Side-chain variants of a minibinder against the thioesterase YigI

The starting design is an 88-residue minibinder that lays two helices across the beta strands and an adjoining loop of its target, the medium/long-chain acyl-CoA thioesterase YigI from Actinomycetes. All structures and binding outcomes here are computed predictions, not measurements.

Target sequence: MSPRARKPWGEAPPPDPHVWNTLGYRGVEQADGRAVLEWDATPEYCFHAPSGPIVHGGMVAALLDTAMGGACWTLMAEDEDFLTADLRTEFHRSARPGTLRAEGRVVQRNRRVVFCAAELYQDGELVASARCTQIVRSAL

Starting binder sequence: SPERIENKLLVADLVSAIAVFKALAKEHAARGGSEEELKDLAEAYISLVDMAISAARTRLPGDPEADALIRRLEREKAEVIRRFLPGQ

The two are predicted to dock like this:
């Protein structure tokens, strides 16, 4: 069951409706319980602060969630889907307009549950991290 | 050590996930889930509990708080099996 790749990222986005394409995420890597995404955040995704625009925390969380979902997808059989039960995000530094790199991975898995983690980098510095729980379901 | 701290944080995250999932499963069941849906929810809950037990056991060996947590989680698992998965 698990040895078969579910879907190549380069051919199709995840089955979710279009958020990846809408926000312009770029897939860098996806295999073996790992996914790496890049995103060029623009000021329109920011709030205003005296120091300049800061990427909204919800946009940071969405990118981390997507990286973890991408990692989880690499371990799903053709007849499996998953749903995110929780998402916890820790903000370390403000993210600014520019390229953000999210690195997601599966930390631990059994038949029904996948626990994932992700880190978000900007200019090589850790700006945020996340954990989530994915519940595996048969997609019959 | 940094590794021990990371392991404690992972276990704490799994405990938090169990609590959140339990609340969501209760709401789902209250909305009239079928027997099959209730069994599926119970199996998913048990899987998450098993992951937390495994993590506590393997990542925090000999930790008295982890051992107490494992015993509590095993009791909760047994109750869910008895109530929702009879015959298992």
């Amino acid at each position: 069951m698990s040895p078969r790749a579910r879907k190549p990222w380069g051919e199709a986005p995840p089955p979710d409706p279009h958020v990846w394409n809408t926000l312009g995420y770029r897939g860098v890597e996806q295999a073996d319980g790992r996914a790496v995404l890049e995103w060029d955040a623009t000021p329109e995704y920011c709030f205003h602060a005296p120091s300049g625009p800061i990427v909204h925390g919800g946009m940071v969380a969405a990118l981390l969630d997507t990286a973890m979902g991408g990692a989880c997808w690499t371990l799903m059989a053709e007849d499996e889907d998953f749903l995110t039960a929780d998402l916890r995000t820790e903000f370390h530094r403000s993210a600014r307009p520019g390229t953000l790199r999210a690195e997601g991975r599966v930390v631990q898995r059994n038949r029904r549950v996948v626990f994932c983690a992700a880190e978000l980098y900007q200019d090589g510095e850790l700006v945020a991290s996340a954990r989530c729980t994915q519940i595996v379901r048969s997609a019959l | 050590s940094p590794e021990r701290i990371e392991n404690k944080l992972l276990v704490a995250d799994l405990v938090s996930a169990i609590a959140v999932f339990k609340a969501l499963a209760k709401e789902h069941a209250a909305r009239g889930g079928s027997e099959e849906e209730l069994k599926d929810l119970a199996e998913a809950y048990i899987s998450l509990v098993d992951m937390a037990i495994s993590a506590a056991r393997t990542r925090l060996p000999g930790d008295p708080e982890a051992d107490a947590l494992i015993r509590r989680l095993e009791r909760e698992k047994a109750e869910v099996i008895r109530r929702f998965l009879p015959g298992q």

On the binder's first helix, Leu10, Asp13 and Leu14 gather around target Phe115, Asp13 forms a salt bridge with target Arg131, and Phe21 rests on target Ile135. On the second helix, Asp40 and Glu43 pair with target Arg112, Ser47 makes a backbone hydrogen bond with target Asn110, and Leu48 and Met51 cover target Val113. Each candidate is made from the running best, initially this design, and compared with it.

The first candidate carries Leu10Tyr, replacing a leucine that lies against target Val107 and Phe115. The mutation is predicted to impair binding. The variant cannot be placed reliably on the target, so its contacts are unknown, although the larger ring may be hard to accommodate in this design.

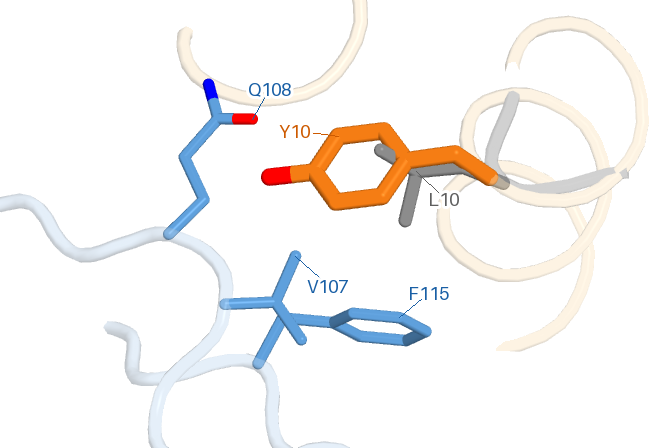
Leu10Tyr is overlaid on the earlier pose, with the old side chain gray, the new one orange, and target Val107, Gln108 and Phe115 blue. Throughout, dashed lines are the polar contacts of just the one model drawn; only those that persist from model to model count as bonds in the text.

Ala17Leu enlarges a first-helix residue that only grazes target Asp86 and Thr133. As a result, predicted affinity decreases. No dependable bound arrangement emerges, and one possibility is that leucine's branched end fits this space poorly.

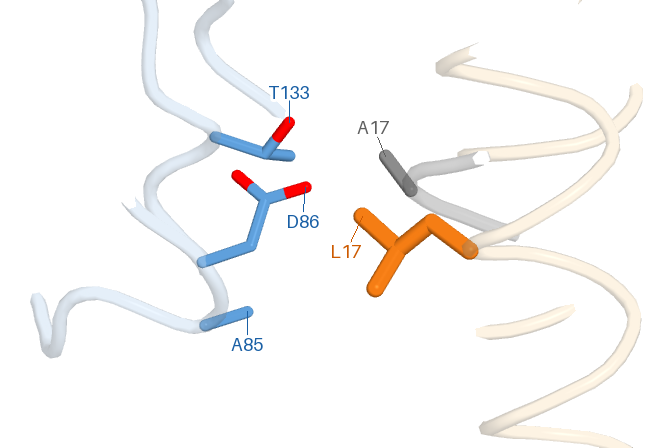
Ala17Leu is shown with target Ala85, Asp86 and Thr133.

Ala55Met lengthens a second-helix residue that just reaches target Gln108. This variant is a better predicted binder than the running best and is carried forward. Met55 lies against target Val107, Gln108 and Phe115, suggesting that its flexible, nonpolar chain covers surface beyond alanine's reach. Elsewhere, binder Asp13 and Ser16 engage target Arg88, and binder Leu10 trades target Val107 for Arg131. Binder Phe21 loses contact with target Ile135, and binder Glu43 loses its bridge to target Arg112.

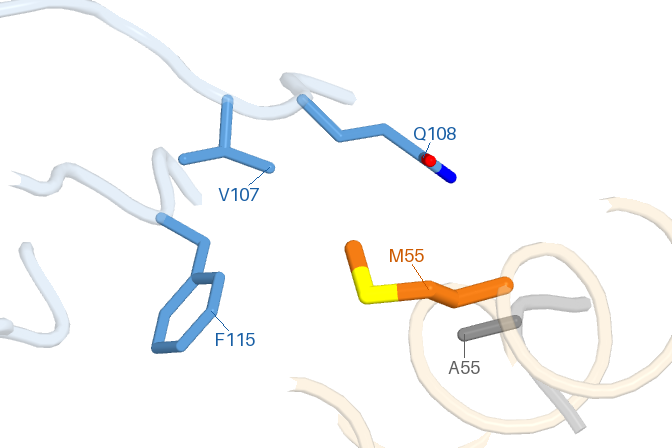
Ala55Met is shown with target Val107, Gln108 and Phe115.

Asp13Gly + Glu43Lys changes an acid on each helix. Asp13 touches target Arg88 and Phe115 and pairs with Arg131, while Glu43 now pairs with target Arg111. Should both mutations be made, recognition of the target is expected to deteriorate sharply. The complex has no reliable geometry. Removing negative charge beside arginines is a likely cause, but this candidate cannot apportion the loss between the two mutations.

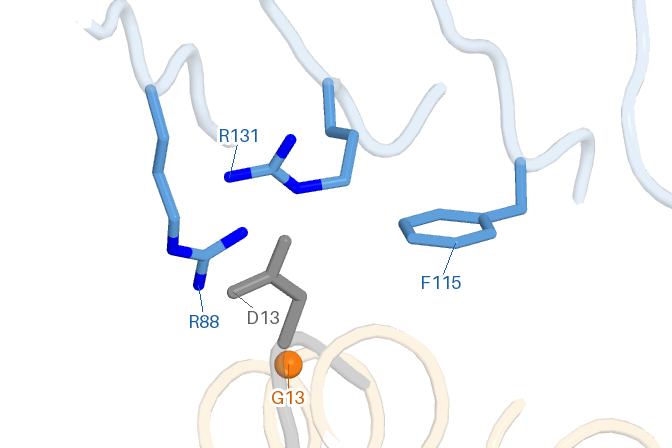
Asp13Gly is overlaid on the earlier pose beside target Arg88, Phe115 and Arg131.

Asp13Asn alone alters the aspartate that meets target Arg88, Phe115 and Arg131. It greatly impairs predicted binding and leaves the binder's placement uncertain. Asparagine has nearly the same shape and can still form hydrogen bonds, so the missing charge probably accounts for the loss.

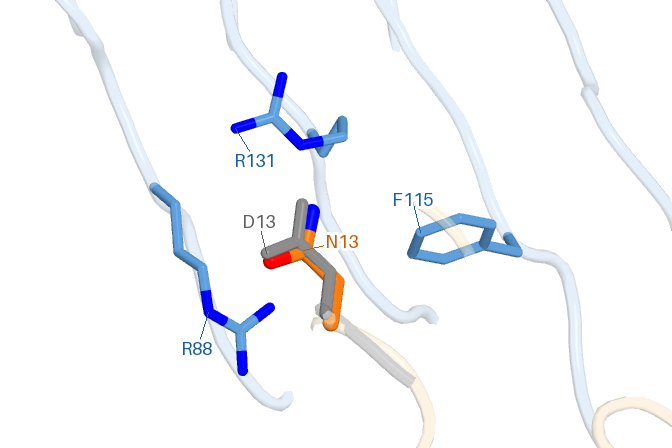
Asp13Asn is overlaid on the earlier pose beside target Arg88, Phe115 and Arg131.

Leu48Glu puts an acid in place of the second-helix leucine that covers target Val113. Computed affinity falls steeply as a result, and no trustworthy pose is found. Burying a carboxylate against valine would strip away its water without supplying a partner, which may explain why an acid fares badly here despite the target's many arginines.

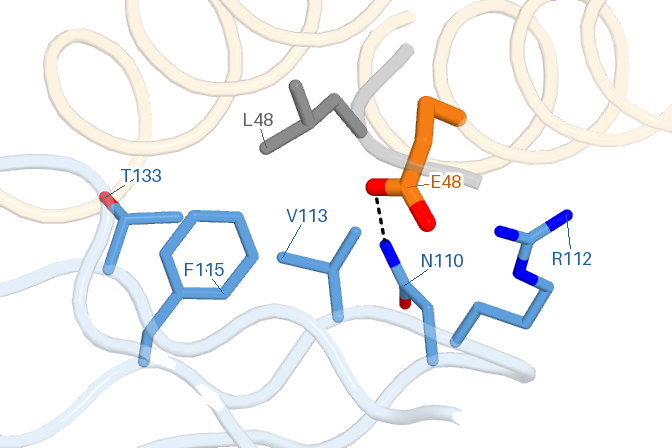
Leu48Glu is shown with target Asn110, Arg112, Val113, Phe115 and Thr133.

Glu43Ala trims away the carboxylate that pairs with target Arg111. The variant is predicted to be a far worse binder than the running best, with no well-defined position on the target. Alanine suits a helix and is unlikely to clash, which points to the lost salt bridge.

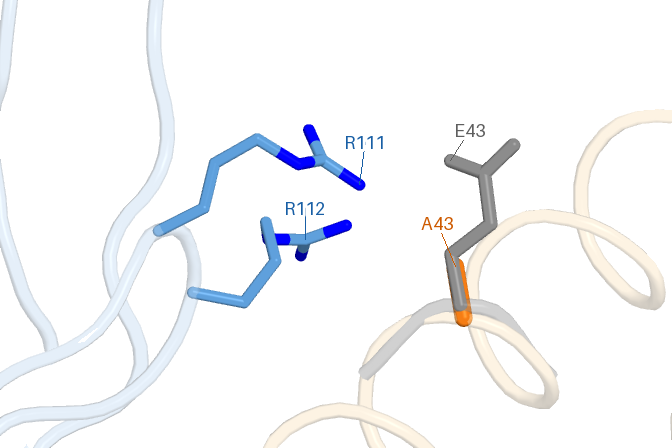
Glu43Ala is overlaid on the earlier pose beside target Arg111 and Arg112.

Ala17Met replaces the alanine that now lightly brushes target Asp86, Arg88 and Thr133. With this mutation, recognition is expected to improve greatly, and the candidate becomes the running best. Met17 settles against target Ala85, Asp86 and Thr133, and binder Phe21 regains target Ile135. An unbranched chain may fit where leucine did not, although leucine was tried before Met55 was present.

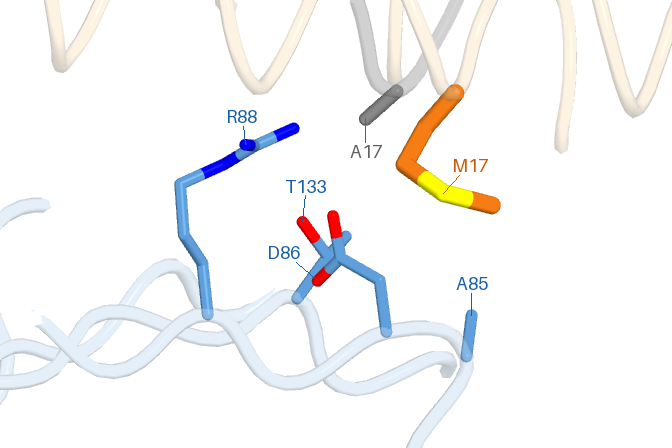
Ala17Met is shown with target Ala85, Asp86, Arg88 and Thr133.

Leu10Tyr is next made with both new methionines in place, where the leucine contacts target Phe115 and Arg131. It severely impairs modelled binding. The bound position is again unresolved, so no contacts are available to explain the loss.

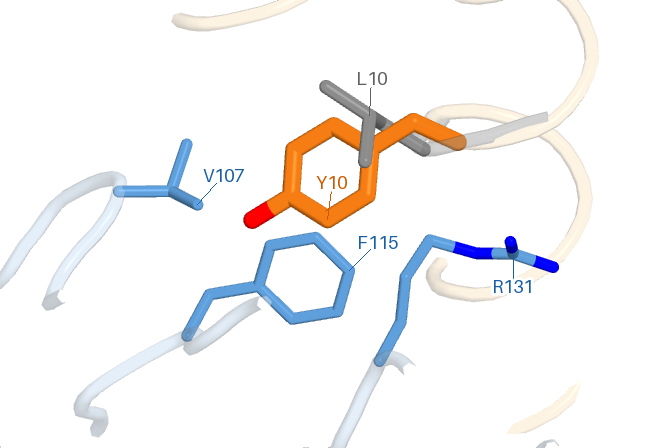
Leu10Tyr is overlaid on the earlier pose beside target Val107, Phe115 and Arg131.

Glu43Arg reverses the charge of the residue bridging to target Arg111. In consequence, predicted affinity drops sharply, and the binder finds no convincing placement. An attraction to the target's positively charged loop has probably become a repulsion.

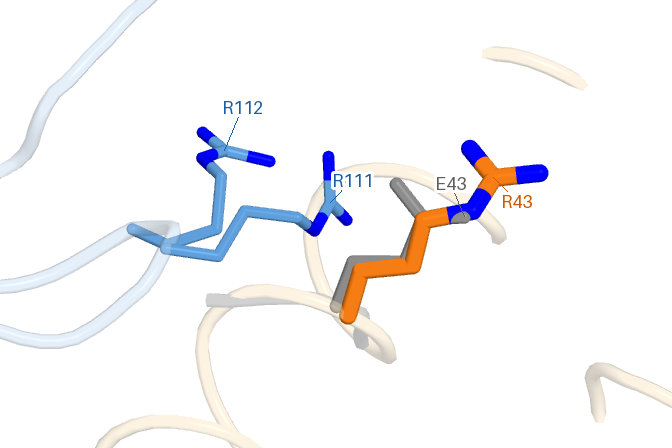
Glu43Arg is overlaid on the earlier pose beside target Arg111 and Arg112.

Glu43Tyr gives the same partner of target Arg111 a neutral aromatic side chain. This variant is computed to bind far less well than the running best, and its pose is unreliable. Tyrosine can stack against arginine, but that apparently does not substitute for a negative charge, which alanine and arginine also lack.

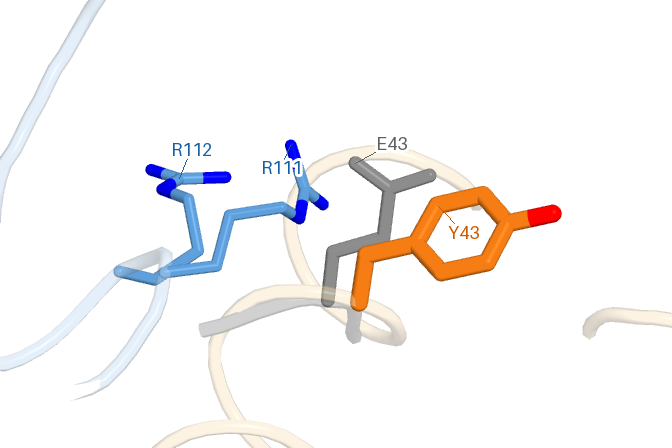
Glu43Tyr is overlaid on the earlier pose beside target Arg111 and Arg112.

Asp13Asn is now applied where the aspartate rests on target Phe115 and bridges to both Arg88 and Arg131. Should the amide replace the acid, predicted recognition deteriorates greatly. No secure pose remains, consistent with a need for negative charge between these target arginines.

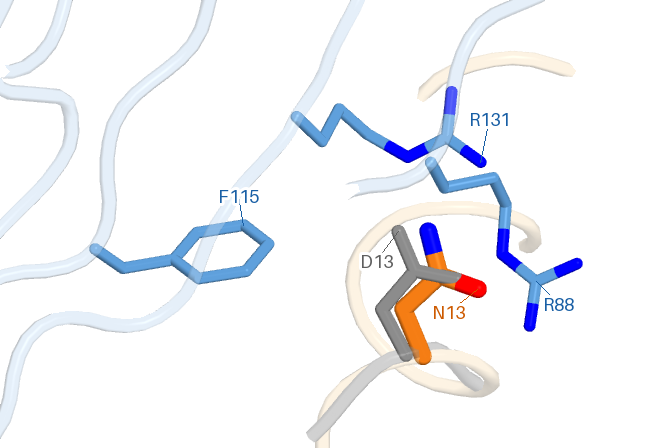
Asp13Asn is laid onto the earlier pose with target Arg88, Phe115 and Arg131.

Ala44Ile adds bulk to a second-helix residue in marginal contact with target Arg112, Val113 and Ile135. The mutation improves predicted binding and is kept. Ile44 presses against target Arg112 and Ile135, probably filling space that alanine leaves open. Arginine has a hydrocarbon stem as well as a charged tip, so it can support nonpolar packing.

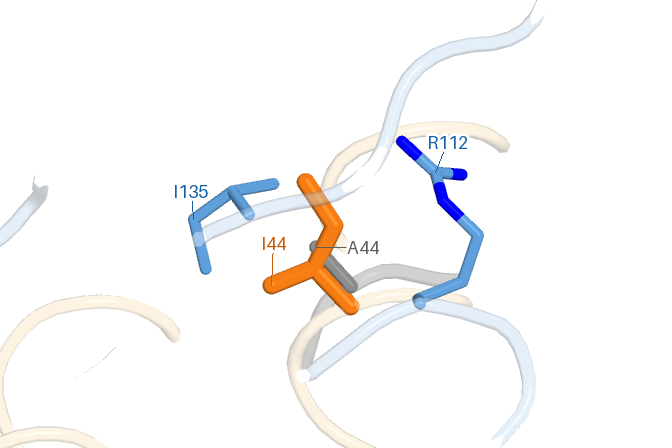
Ala44Ile is shown with target Arg112 and Ile135.

Met55Tyr exchanges the methionine, which at this stage leans on target Gln108, for an aromatic residue. Modelled affinity decreases as a result. Tyr55 only skims target Val107 and Gln108. Alanine seems too short for this site and tyrosine too rigid, whereas methionine can bend to follow the surface.

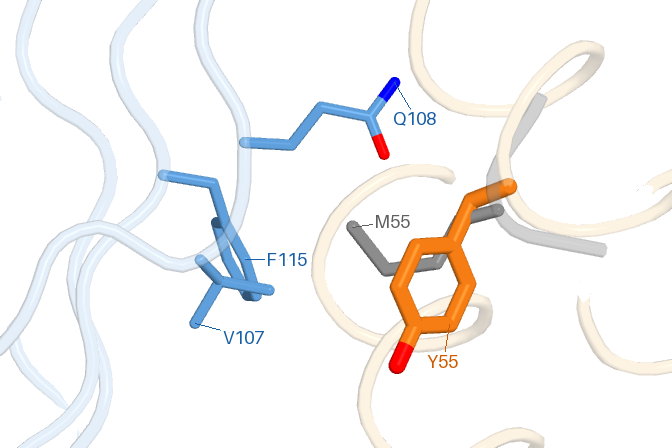
Met55Tyr is shown with target Val107, Gln108 and Phe115.

Leu9Tyr changes a first-helix leucine that scarcely meets target Arg131. The variant is a much worse predicted binder than the running best. Tyr9 makes no consistent target contact, binder Phe21 loses a contact with target Ala85, and binder Glu6 no longer lies near the like charge of target Glu119. These mixed changes do not readily explain so large a loss.

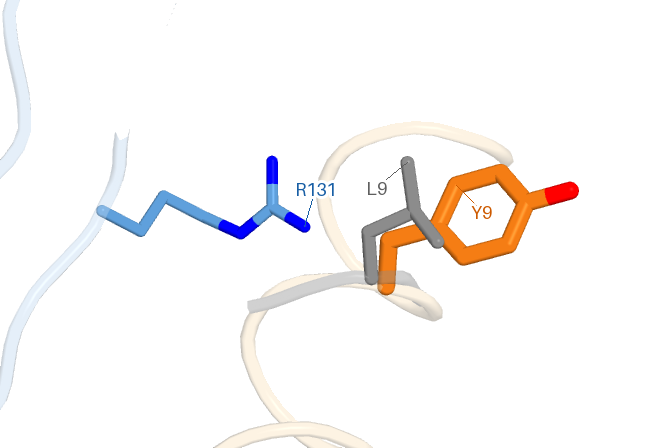
Leu9Tyr is shown with target Arg131.

Asp13Gly, this time alone, removes the side chain that touches target Phe115 and pairs with Arg88 and Arg131. If it is made, recognition is expected to deteriorate. The binder keeps a defined pose, but Gly13 makes only glancing contact with target Asp86 and Arg88. As with asparagine, the absent salt bridges are the likely cause.

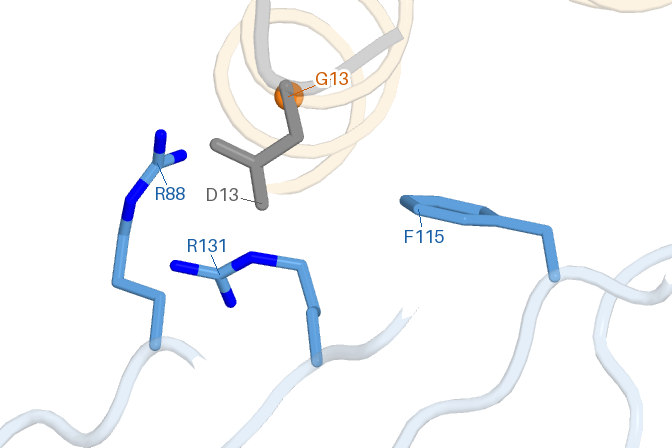
Asp13Gly is shown with target Arg88, Phe115 and Arg131.

Met51Ala shortens a second-helix side chain that stretches over target Gln108, Arg109 and Val113. It greatly weakens predicted binding. Ala51 is left with a backbone hydrogen bond to target Gln108, and binder Glu6 loses a salt bridge with target Arg105. The hydrogen bond apparently cannot make up for methionine's broad packing.

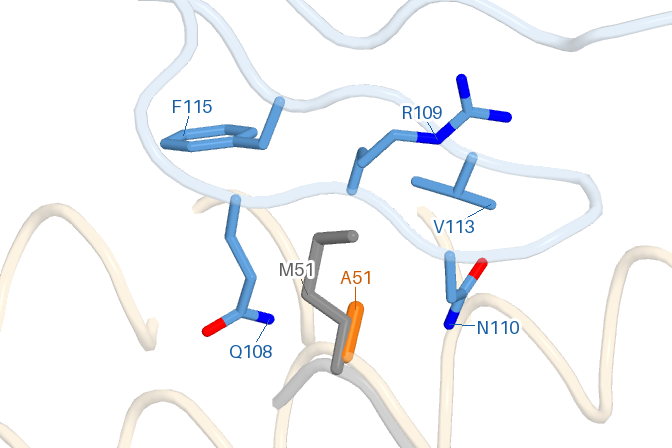
Met51Ala is shown with target Gln108, Arg109, Asn110, Val113 and Phe115.

Leu10Tyr + Phe21Tyr alters two first-helix residues, the leucine against target Phe115 and Arg131 and the phenylalanine against target Ala85 and Ile135. As a result of the pair, predicted affinity increases, and both are kept. Tyr10 forms a hydrogen bond with target Arg105 and lies across Val107, Phe115, Ala117 and Arg131, while Tyr21 retains target Ile135. Binder Leu9 gains packing with target Arg131 and binder Met55 with target Phe115, though binder Ser16 loses its hydrogen bond to target Arg88.

The wider reach of Tyr10 plausibly helps, but neither mutation can take the credit. Leu10Tyr alone lowers predicted binding in two earlier designs, both lacking Ile44, and Phe21Tyr is never tried alone. Binder Tyr21, Ile44 or both may allow the ring at position 10 to fit.

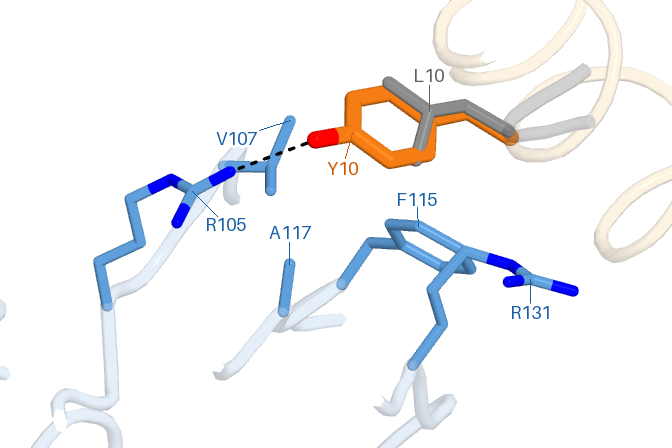
Leu10Tyr is shown with target Arg105, Val107, Phe115, Ala117 and Arg131.

This candidate is the best overall, differing from the start by Leu10Tyr + Ala17Met + Phe21Tyr + Ala44Ile + Ala55Met. Its interface is modelled with confidence, and it is predicted to bind far better than the starting design.

Final binder sequence: SPERIENKLYVADLVSMIAVYKALAKEHAARGGSEEELKDLAEIYISLVDMAISMARTRLPGDPEADALIRRLEREKAEVIRRFLPGQ

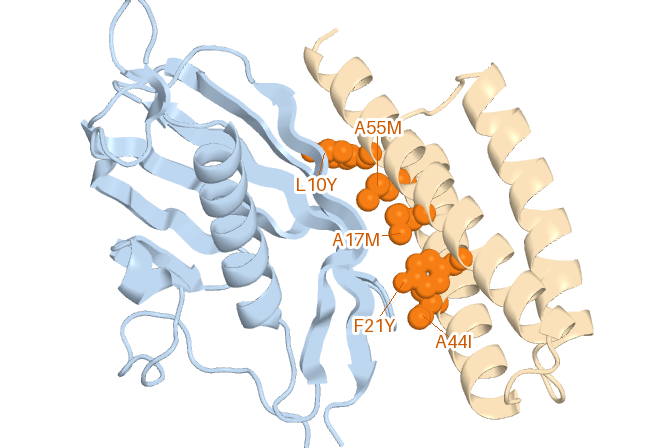
The final complex is shown with the target pale blue, the binder pale orange and the side chains that differ from the start as orange spheres.

For this face of YigI, the predictions favor a binder that combines nonpolar packing with acids placed directly opposite arginines. Binder Asp13 pairs with target Arg88 and Arg131, and binder Glu43 with target Arg111 and Arg112. The packing calls for leucine at binder position 48 over target Val113, flexible methionines at binder positions 17, 51 and 55, and isoleucine at binder position 44 beside target Ile135. Tyrosines at binder positions 10 and 21 are supported only as a pair, with Ile44 present. Within the binder, the predictions disfavor neutralizing Asp13, neutralizing or reversing Glu43, placing an acid at 48, shortening Met51, and introducing leucine at 17 or tyrosine at 9 or 55.